Antibody variants against a Streptomycetaceae Rieske domain-containing protein

The target is a Rieske domain-containing protein from Streptomycetaceae: MSPFRRERPPVCLGPLASLPEDVPTRVGTSPPVAILRHGDTVHVFEDRCPHAGAILSRGTLTNEHLTCPAHKATFEIATGRSLGPIPCRPLRTYKSWTENNLVYHSPSPRPTRKSNASPCPNQP

The starting antibody Fv, numbered sequentially along each chain: VH: QVQLVQSGAEVKKPGASVKVSCKAFGYTFLFSALHWVRQAPGQGLEWVGWITPFLAKTNYAQKFQGRVTMTRDTSISTAYMELSRLRSDDTAVYYCARETPSPGERDIWGQGTMVTVSS VL: DIQMTQSPSSVSASVGDRVTIACRASESISIALNWYQQRPGKAPQLLIYAADNLQSGVPSRFSGSGSGTDFTLTINSLQPEDFATYYCQQEFSDLWTFGGGTKLEIK

Backbone model:
């Protein structure tokens, strides 16, 4: 670690061109992540629902909102924001980019976007 | 069309090794984890492990640690499972299976490879 | 390690019957429970994922229920093609664990 903490190096997740458009694609990293491709933009997020741990990429995607197949917790994939109806923490997202047709991410999660969030269902 | 095609049946003596192949067709091999599952005659399903094709990350059932090696060749979309120090109770059909599909996709299993271990 | 206990191990039934198969996890797996059908000499096929979601192409006479540790597969109005072995399988952890199976035989 550097004096305060060590950043983990970027991880290559695979070729961009092999990803289906607008279909969450699970990648077997540790912890597991999924990639959502929209054109040349990619989003990388934890592939374990924050509510109860179901595999999130098996859920239903509508307008970049991903609904967990279990208890129907819904998340905005670009930000990780929880959209309810089940109370849960925001979905962890990762800095991601493409380079030479390869998808990369930083394995350290992005800070949560709670400042923009609608509340979880237990909020006033 | 999407399918997994496995190598043919093998007959081995105790102490030998076997390497079973699983070739993928019609889907993006690089991202879906590939699982190996075996079934002894008249018995249930037993998970052996998985491999992620692009990263070659593996995870093995504790029972097989030290005896199983999973590899792949991404240029030919093929995964391999090698089991060493074979015993008679390793006699089973060995399946490869793609990670559980997203909604709207079918699950895909190979046809199975019979491995017979006999003295 | 998560253990999956399936019951009964076998059941005899007639076409048109309703059959219920149980699966119990040794610890909570939330809804991370799949059901497979295996016909003799064939690879398993996924019937139900995430406890109660029917896989595409699976007839509506199949249904799943449960969460946590206790799960049930129900087959309403059995058809001749339903006589097979059924397995539950957890994927809550990074591992797969199968139940022992339930062989459904024609009476």
């Amino acid at each position: 670690m550097s004096p305060f903490r060590r950043e983990r190096p970027p991880v290559c997740l695979g070729p961009l061109a092999s990803l289906p458009e607008d279909v969450p694609t699970r990648v077997g990293t540790s912890p597991p992540v999924a990639i959502l491709r929209h054109g040349d933009t990619v989003h990388v997020f934890e592939d374990r629902c924050p509510h109860a741990g179901a595999i999130l990429s098996r859920g239903t995607l509508t307008n970049e909102h991903l609904t967990c197949p279990a208890h129907k917790a819904t998340f905005e994939i670009a930000t990780g924001r929880s959209l309810g109806p089940i109370p849960c923490r925001p979905l962890r997202t990762y800095k991601s980019w493409t380079e030479n047709n390869l998808v990369y991410h930083s394995p350290s999660p992005r800070p949560t976007r709670k400042s923009n969030a609608s509340p979880c269902p237990n909020q006033p | 069309q999407v399918q997994l095609v496995q190598s043919g049946a093998e007959v081995k003596k105790p102490g030998a090794s076997v390497k079973v192949s699983c070739k993928a067709f019609g889907y993006t091999f690089l991202f879906s984890a590939l699982h190996w599952v075996r079934q002894a005659p008249g018995q249930g399903l037993e998970w052996v492990g998985w491999i992620t094709p692009f990263l070659a990350k593996t995870n093995y059932a504790q029972k097989f640690q030290g005896r199983v090696t999973m590899t792949r060749d991404t240029s030919i979309s093929t995964a391999y499972m090698e089991l060493s120090r074979l015993r008679s109770d390793d006699t089973a059909v060995y399946y490869c299976a793609r990670e559980t599909p997203s909604p709207g996709e079918r699950d895909i299993w190979g046809q199975g490879t019979m491995v017979t271990v006999s003295s | 390690d998560i253990q999956m206990t399936q019951s009964p191990s076998s059941v005899s039934a007639s076409v048109g019957d309703r059959v219920t198969i149980a699966c119990r996890a040794s610890e909570s797996i939330s809804i991370a429970l799949n059901w497979y059908q295996q016909r003799p000499g064939k690879a398993p096929q996924l019937l139900i994922y995430a406890a109660d979601n029917l896989q595409s192409g699976v007839p509506s006479r199949f249904s799943g229920s449960g969460s946590g540790t206790d799960f049930t597969l129900t087959i309403n109005s059995l058809q001749p093609e339903d006589f097979a072995t059924y397995y539950c399988q957890q994927e809550f952890s990074d591992l797969w664990t199968f139940g022992g199976g339930t062989k459904l035989e024609i009476k």

Every structure and binding outcome here comes from computation, not measurement.

The first mutant is VL Glu91→Trp, in CDR-L3, where the glutamate rests against target Ile55. It comes out far behind the starting design in the prediction. No reliable binding arrangement emerges, but a bulky indole may be hard to accommodate here.

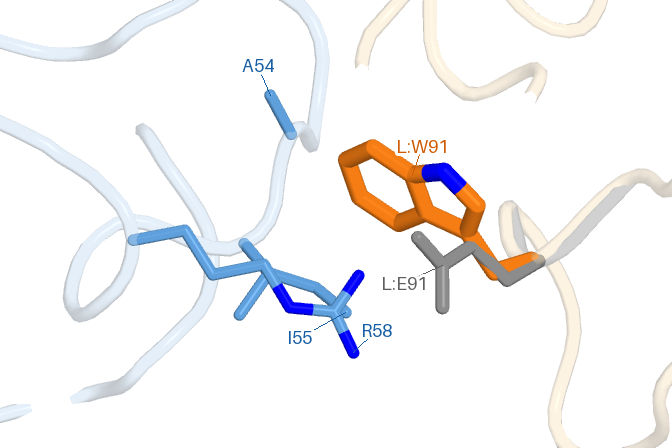
VL Glu91→Trp overlaid on the starting pose, with the old side chain gray, the new one orange and target Ala54, Ile55 and Arg58 blue. The close-ups each come from a single predicted structure, whose polar contacts are dashed; a bond that most other predictions lack is treated as absent in the text.

The starting design remains the parent, meaning the best design so far, and receives VH Thr52→Val. This CDR-H2 threonine lies against target Gly28. The change is predicted to weaken binding, and the modelled complex is uncertain. Valine has nearly threonine's shape, which suggests that the hydroxyl matters.

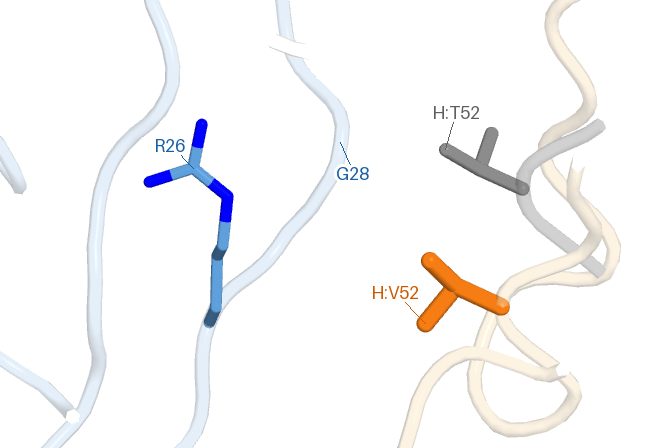
VH Thr52→Val with target Arg26 and Gly28.

VH Thr100→Glu alters a CDR-H3 residue that leans on target Arg58 and hydrogen-bonds to it through its own backbone. The mutant falls behind in the prediction and cannot be placed with confidence. Although glutamate could complement arginine's charge, the compact, branched threonine may be better at holding the loop in position.

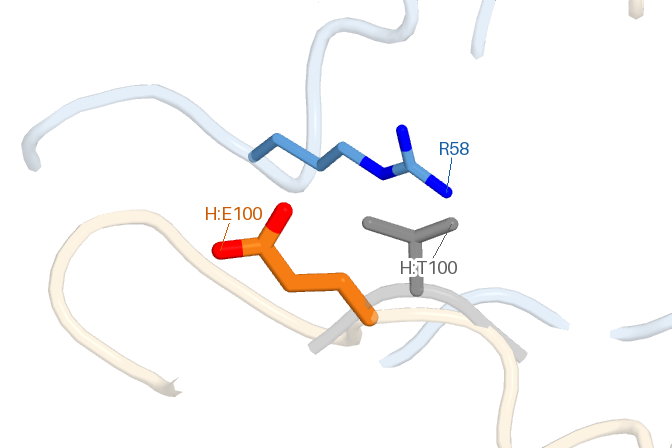
VH Thr100→Glu with target Arg58.

In CDR-L2, VL Asn53→Lys replaces a residue that just grazes target Pro69. Predicted binding weakens sharply, leaving no dependable pose. So faint a contact does not explain the loss, though added positive charge may be unwelcome near target Lys72.

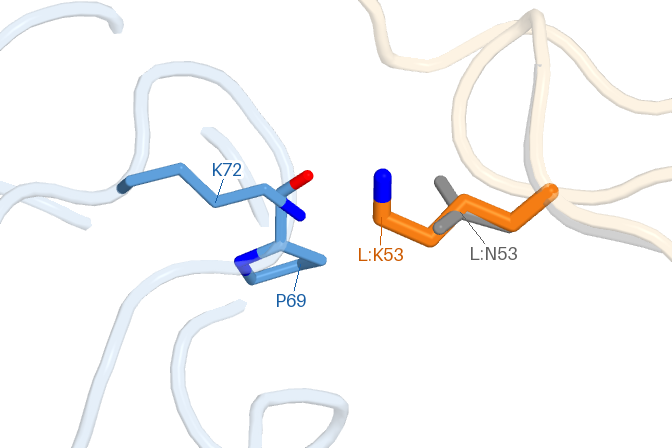
VL Asn53→Lys overlaid on the parent's pose, with target Pro69 and Lys72.

VH Lys57→Glu reverses the charge of a CDR-H2 residue in light contact with target Gly28 and Ser30. The prediction puts it behind the parent. Its placement is unresolved, and those uncharged neighbors offer no clear reason.

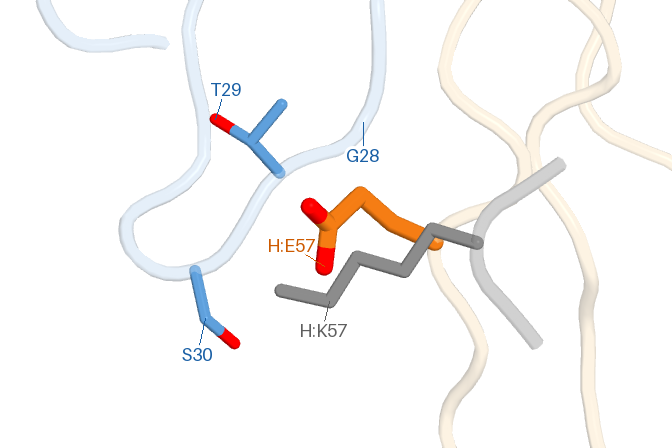
VH Lys57→Glu with target Gly28, Thr29 and Ser30.

VH Ser32→Gln lengthens a CDR-H1 side chain that has no consistent contact with the target. This mutant comes out ahead in the prediction and becomes the parent. The glutamine just reaches target Thr25. Its extra length may help, although such a light touch is only a partial explanation.

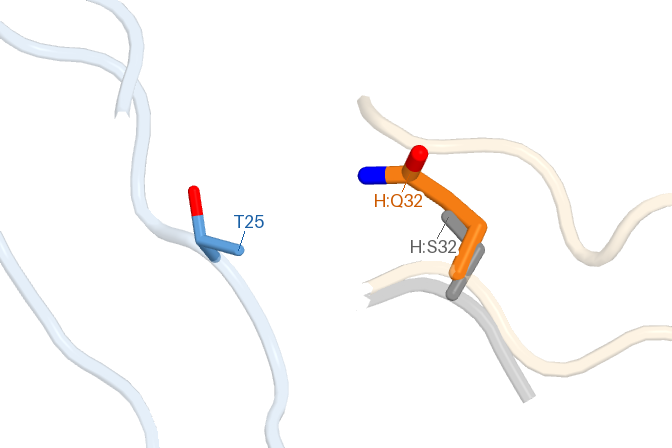
VH Ser32→Gln with target Thr25.

VL Phe92→His changes a CDR-L3 ring that, in the new parent, sits against target Gly53. Predicted binding is about the same, so phenylalanine stays. The histidine's backbone hydrogen-bonds to target Arg48, as phenylalanine's does in the starting design. A backbone bond needs no particular side chain, which may explain the tolerance.

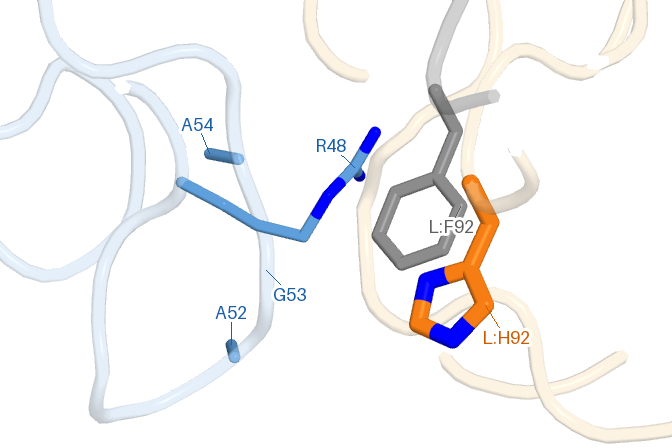
VL Phe92→His with target Arg48, Ala52, Gly53 and Ala54.

VH Trp50→Asn removes a large CDR-H2 ring that brushes target Gly28. The mutant is roughly level with the parent in the prediction and is not kept. Asparagine finds no lasting partner, but VH Lys57 now meets target Thr29 and hydrogen-bonds to target Ser30, perhaps making up for the missing ring.

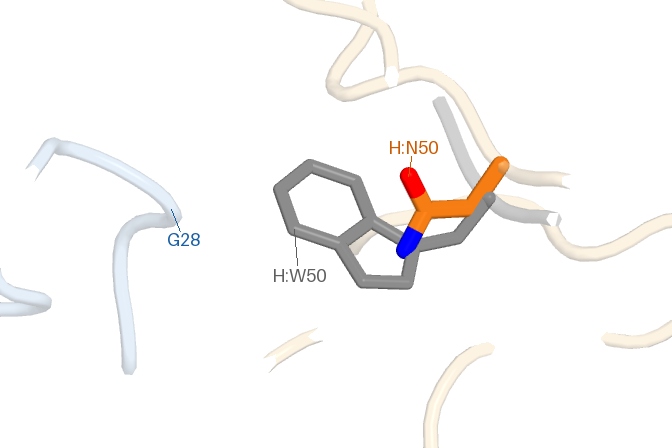
VH Trp50→Asn with target Gly28.

VH Trp50→Tyr/VL Glu91→Tyr changes both the tryptophan beside target Gly28 and the glutamate, which in this parent forms a salt bridge with target Arg58. The pair is predicted to weaken binding greatly. No trustworthy complex results. Loss of the salt bridge is a plausible cause, but this mutant alone cannot separate the two changes.

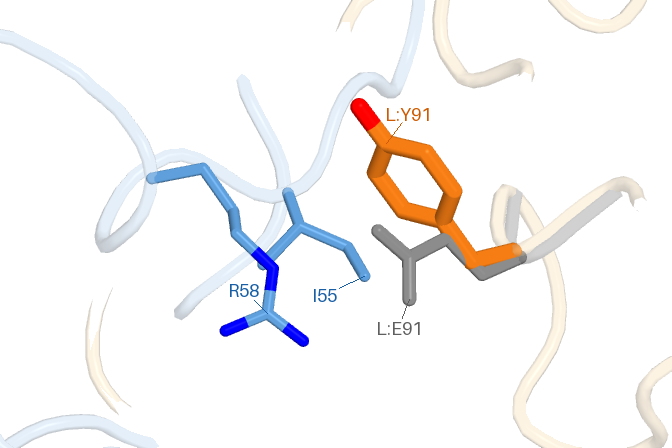
VL Glu91→Tyr overlaid on the parent's pose, with target Ile55 and Arg58.

VL Ile31→Val/VL Ala32→Ser alters neighbors in CDR-L1. The isoleucine lies against target Pro69 and Ala70, while the alanine makes no regular contact. Together the changes are predicted to strengthen binding, and both pass into the parent. Valine keeps the contact with target Ala70, and serine lightly touches target Ala54 and Ile55. Trimming one side chain while extending the next may seat the loop better, though neither change can be credited separately.

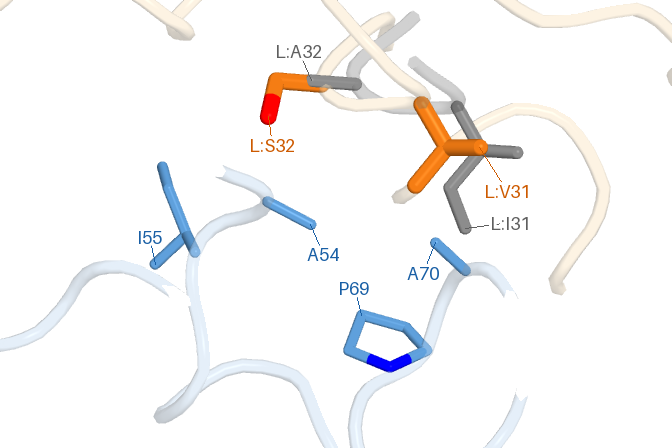
VL Ile31→Val/VL Ala32→Ser with target Ala54, Ile55, Pro69 and Ala70.

VL Glu91→Tyr now appears alone, replacing a glutamate that both contacts target Ile55 and pairs with target Arg58. It lands far behind in the prediction, without a well-defined pose. Tyrosine here could therefore account for the earlier double mutant's loss. Like tryptophan, it adds bulk and removes a negative charge beside the arginine, and either effect could be responsible.

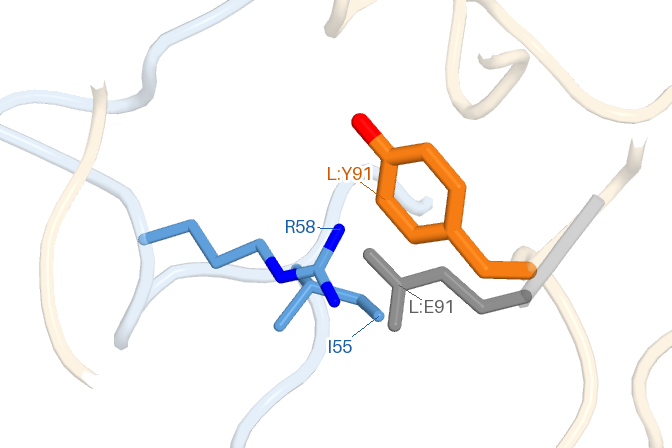
VL Glu91→Tyr with target Ile55 and Arg58.

VH Phe31→Thr shrinks a CDR-H1 residue nestled among target Gly14, Pro15, Ser18, Leu19, Thr25 and Ile35. Binding is predicted to weaken. The antibody shifts, bringing threonine against target Pro20, Val23 and Thr25, with a hydrogen bond between its backbone and that of target Arg26. VH Gln32 gains a hydrogen bond to target Arg58, but VH Leu30 leaves target Pro15, and VH Phe54 trades target Cys12 and Gly14 for Leu19. The ring of VH Phe31 probably anchors the antibody on a largely nonpolar patch that threonine cannot fill.

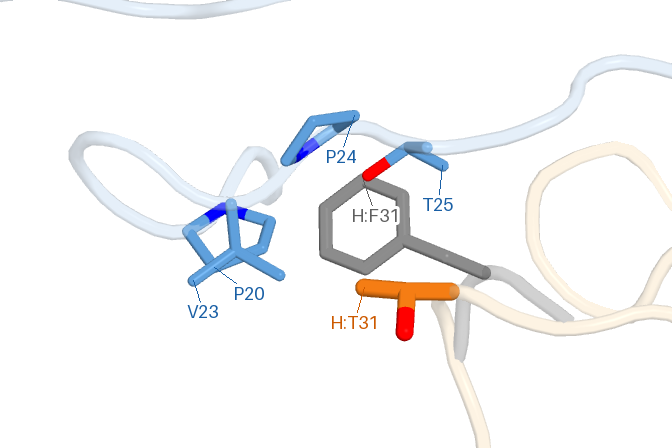
VH Phe31→Thr with the parent overlaid on the new pose, showing target Pro20, Val23, Pro24 and Thr25.

VH Pro101→Asp replaces a CDR-H3 proline that skims target Arg58. The mutant trails the parent in the prediction. Aspartate contacts target Arg26 and hydrogen-bonds to its backbone, and VH Trp50 reaches target Thr29, but the salt bridge from VH Glu99 to target Arg58 disappears. Proline's rigidity may support that bridge, which seems worth more than the new contacts.

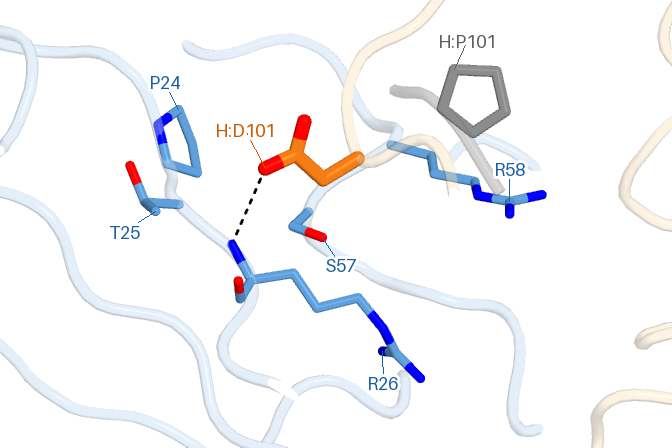
VH Pro101→Asp with the parent overlaid on the new pose, showing target Pro24, Thr25, Arg26, Ser57 and Arg58.

VH Lys57→Glu returns in the current parent, where the lysine rests on target Thr29. It again comes out behind in the prediction. Glutamate hydrogen-bonds to the backbone of target Ser30, and VH Ser102 to that of target Pro24, while VL Ser30 loses touch with target Ala52. These contacts do not clearly explain the result, but they show that added hydrogen bonds need not improve a design.

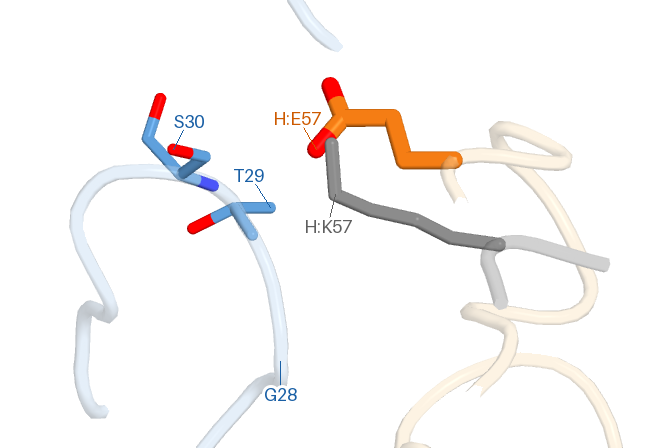
VH Lys57→Glu with target Gly28, Thr29 and Ser30.

VH Leu55→Ile moves the branch point of a CDR-H2 side chain that loosely borders target Cys12, Leu13, Val27, Gly28 and Thr29. The prediction is essentially unchanged, and leucine is retained. Isoleucine makes similarly light contacts. Elsewhere, VH Ser102 bonds to the backbone of target Pro24 and VL Tyr49 meets target Arg58, while VH Phe31 parts from target Thr25. The fit appears loose enough for either isomer.

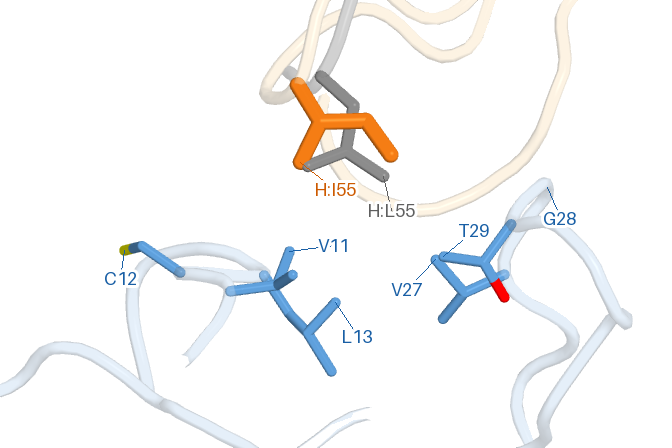
VH Leu55→Ile with target Val11, Cys12, Leu13, Val27, Gly28 and Thr29.

VH Thr100→Arg/VH Ser102→Asp puts opposite charges into CDR-H3, where the threonine's backbone bonds to target Arg58 and the serine grazes target Pro24. Predicted binding is much weaker, and the model settles on no convincing arrangement. The new arginine might repel target Arg58 or, like glutamate before it, be too long for this spot, but the aspartate could also be responsible.

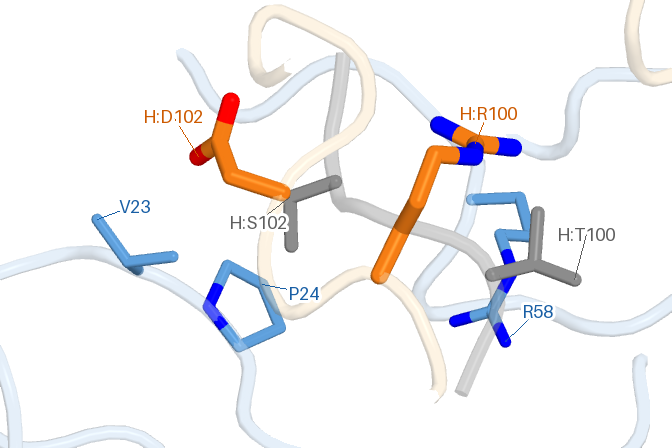
VH Thr100→Arg/VH Ser102→Asp overlaid on the parent's pose, with target Val23, Pro24 and Arg58.

VH Phe29→Asn exchanges a CDR-H1 ring that has no stable target contact for a small amide. The mutant comes out far ahead in the prediction and is carried forward. Asparagine hydrogen-bonds to target Thr25, the backbones of VH Thr28 and Leu30 bond to target Ser18, and VH Leu30 also settles against that serine. Contacts between VH Phe31 and target Thr25, and between VL Ser30 and target Ala52, are lost. The benefit likely comes from both the direct bond and a better-seated loop.

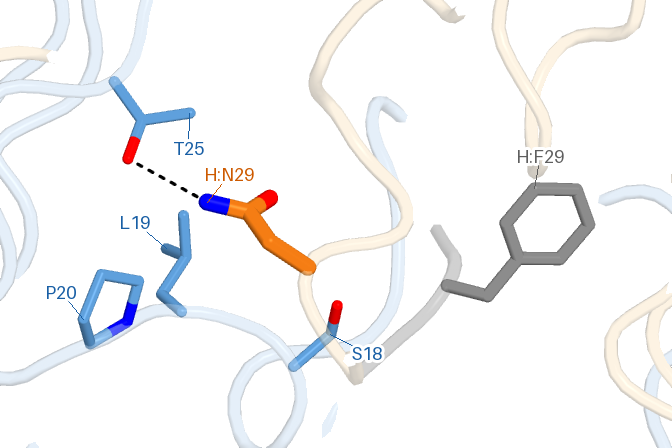
VH Phe29→Asn with the parent overlaid on the new pose, showing target Ser18, Leu19, Pro20 and Thr25.

The best design overall carries VH Phe29→Asn/VH Ser32→Gln/VL Ile31→Val/VL Ala32→Ser. It is far ahead of the start in the prediction, with a confidently modelled interface.

Its sequence is: VH: QVQLVQSGAEVKKPGASVKVSCKAFGYTNLFQALHWVRQAPGQGLEWVGWITPFLAKTNYAQKFQGRVTMTRDTSISTAYMELSRLRSDDTAVYYCARETPSPGERDIWGQGTMVTVSS VL: DIQMTQSPSSVSASVGDRVTIACRASESISVSLNWYQQRPGKAPQLLIYAADNLQSGVPSRFSGSGSGTDFTLTINSLQPEDFATYYCQQEFSDLWTFGGGTKLEIK

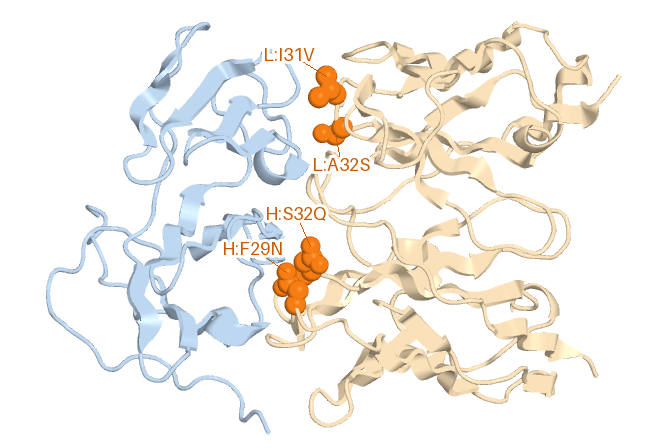
The whole final complex, with the target pale blue, the antibody pale orange and side chains that differ from the start as orange spheres.

Against this target, the predictions favor nonpolar side chains over the surface around target Cys12 to Leu19, supplied by VH Leu30, Phe31, Phe54 and Leu55. The ring at VH 31 is preferred to a small polar residue, whereas VH 55 accepts leucine or isoleucine. Beside this patch they favor amides, asparagine at VH 29 to bond with target Thr25 and glutamine at VH 32, with the CDR-H1 backbone engaging target Ser18.

The predictions also favor well-placed acidic partners for the target's arginines. VH Glu99 and VL Glu91 pair with target Arg58, and VL Asp94, which no mutant tests, pairs with target Arg26 and Arg48. Compact residues are preferred nearby: VH Thr100 and Pro101, and the combination of VL Val31 and Ser32. VH 50 tolerates asparagine and VL 92 histidine. The changes to avoid, by these predictions, are large aromatics at VL 91, lysine at VL 53, valine at VH 52, glutamate at VH 57, and charged replacements at VH 100 and 101.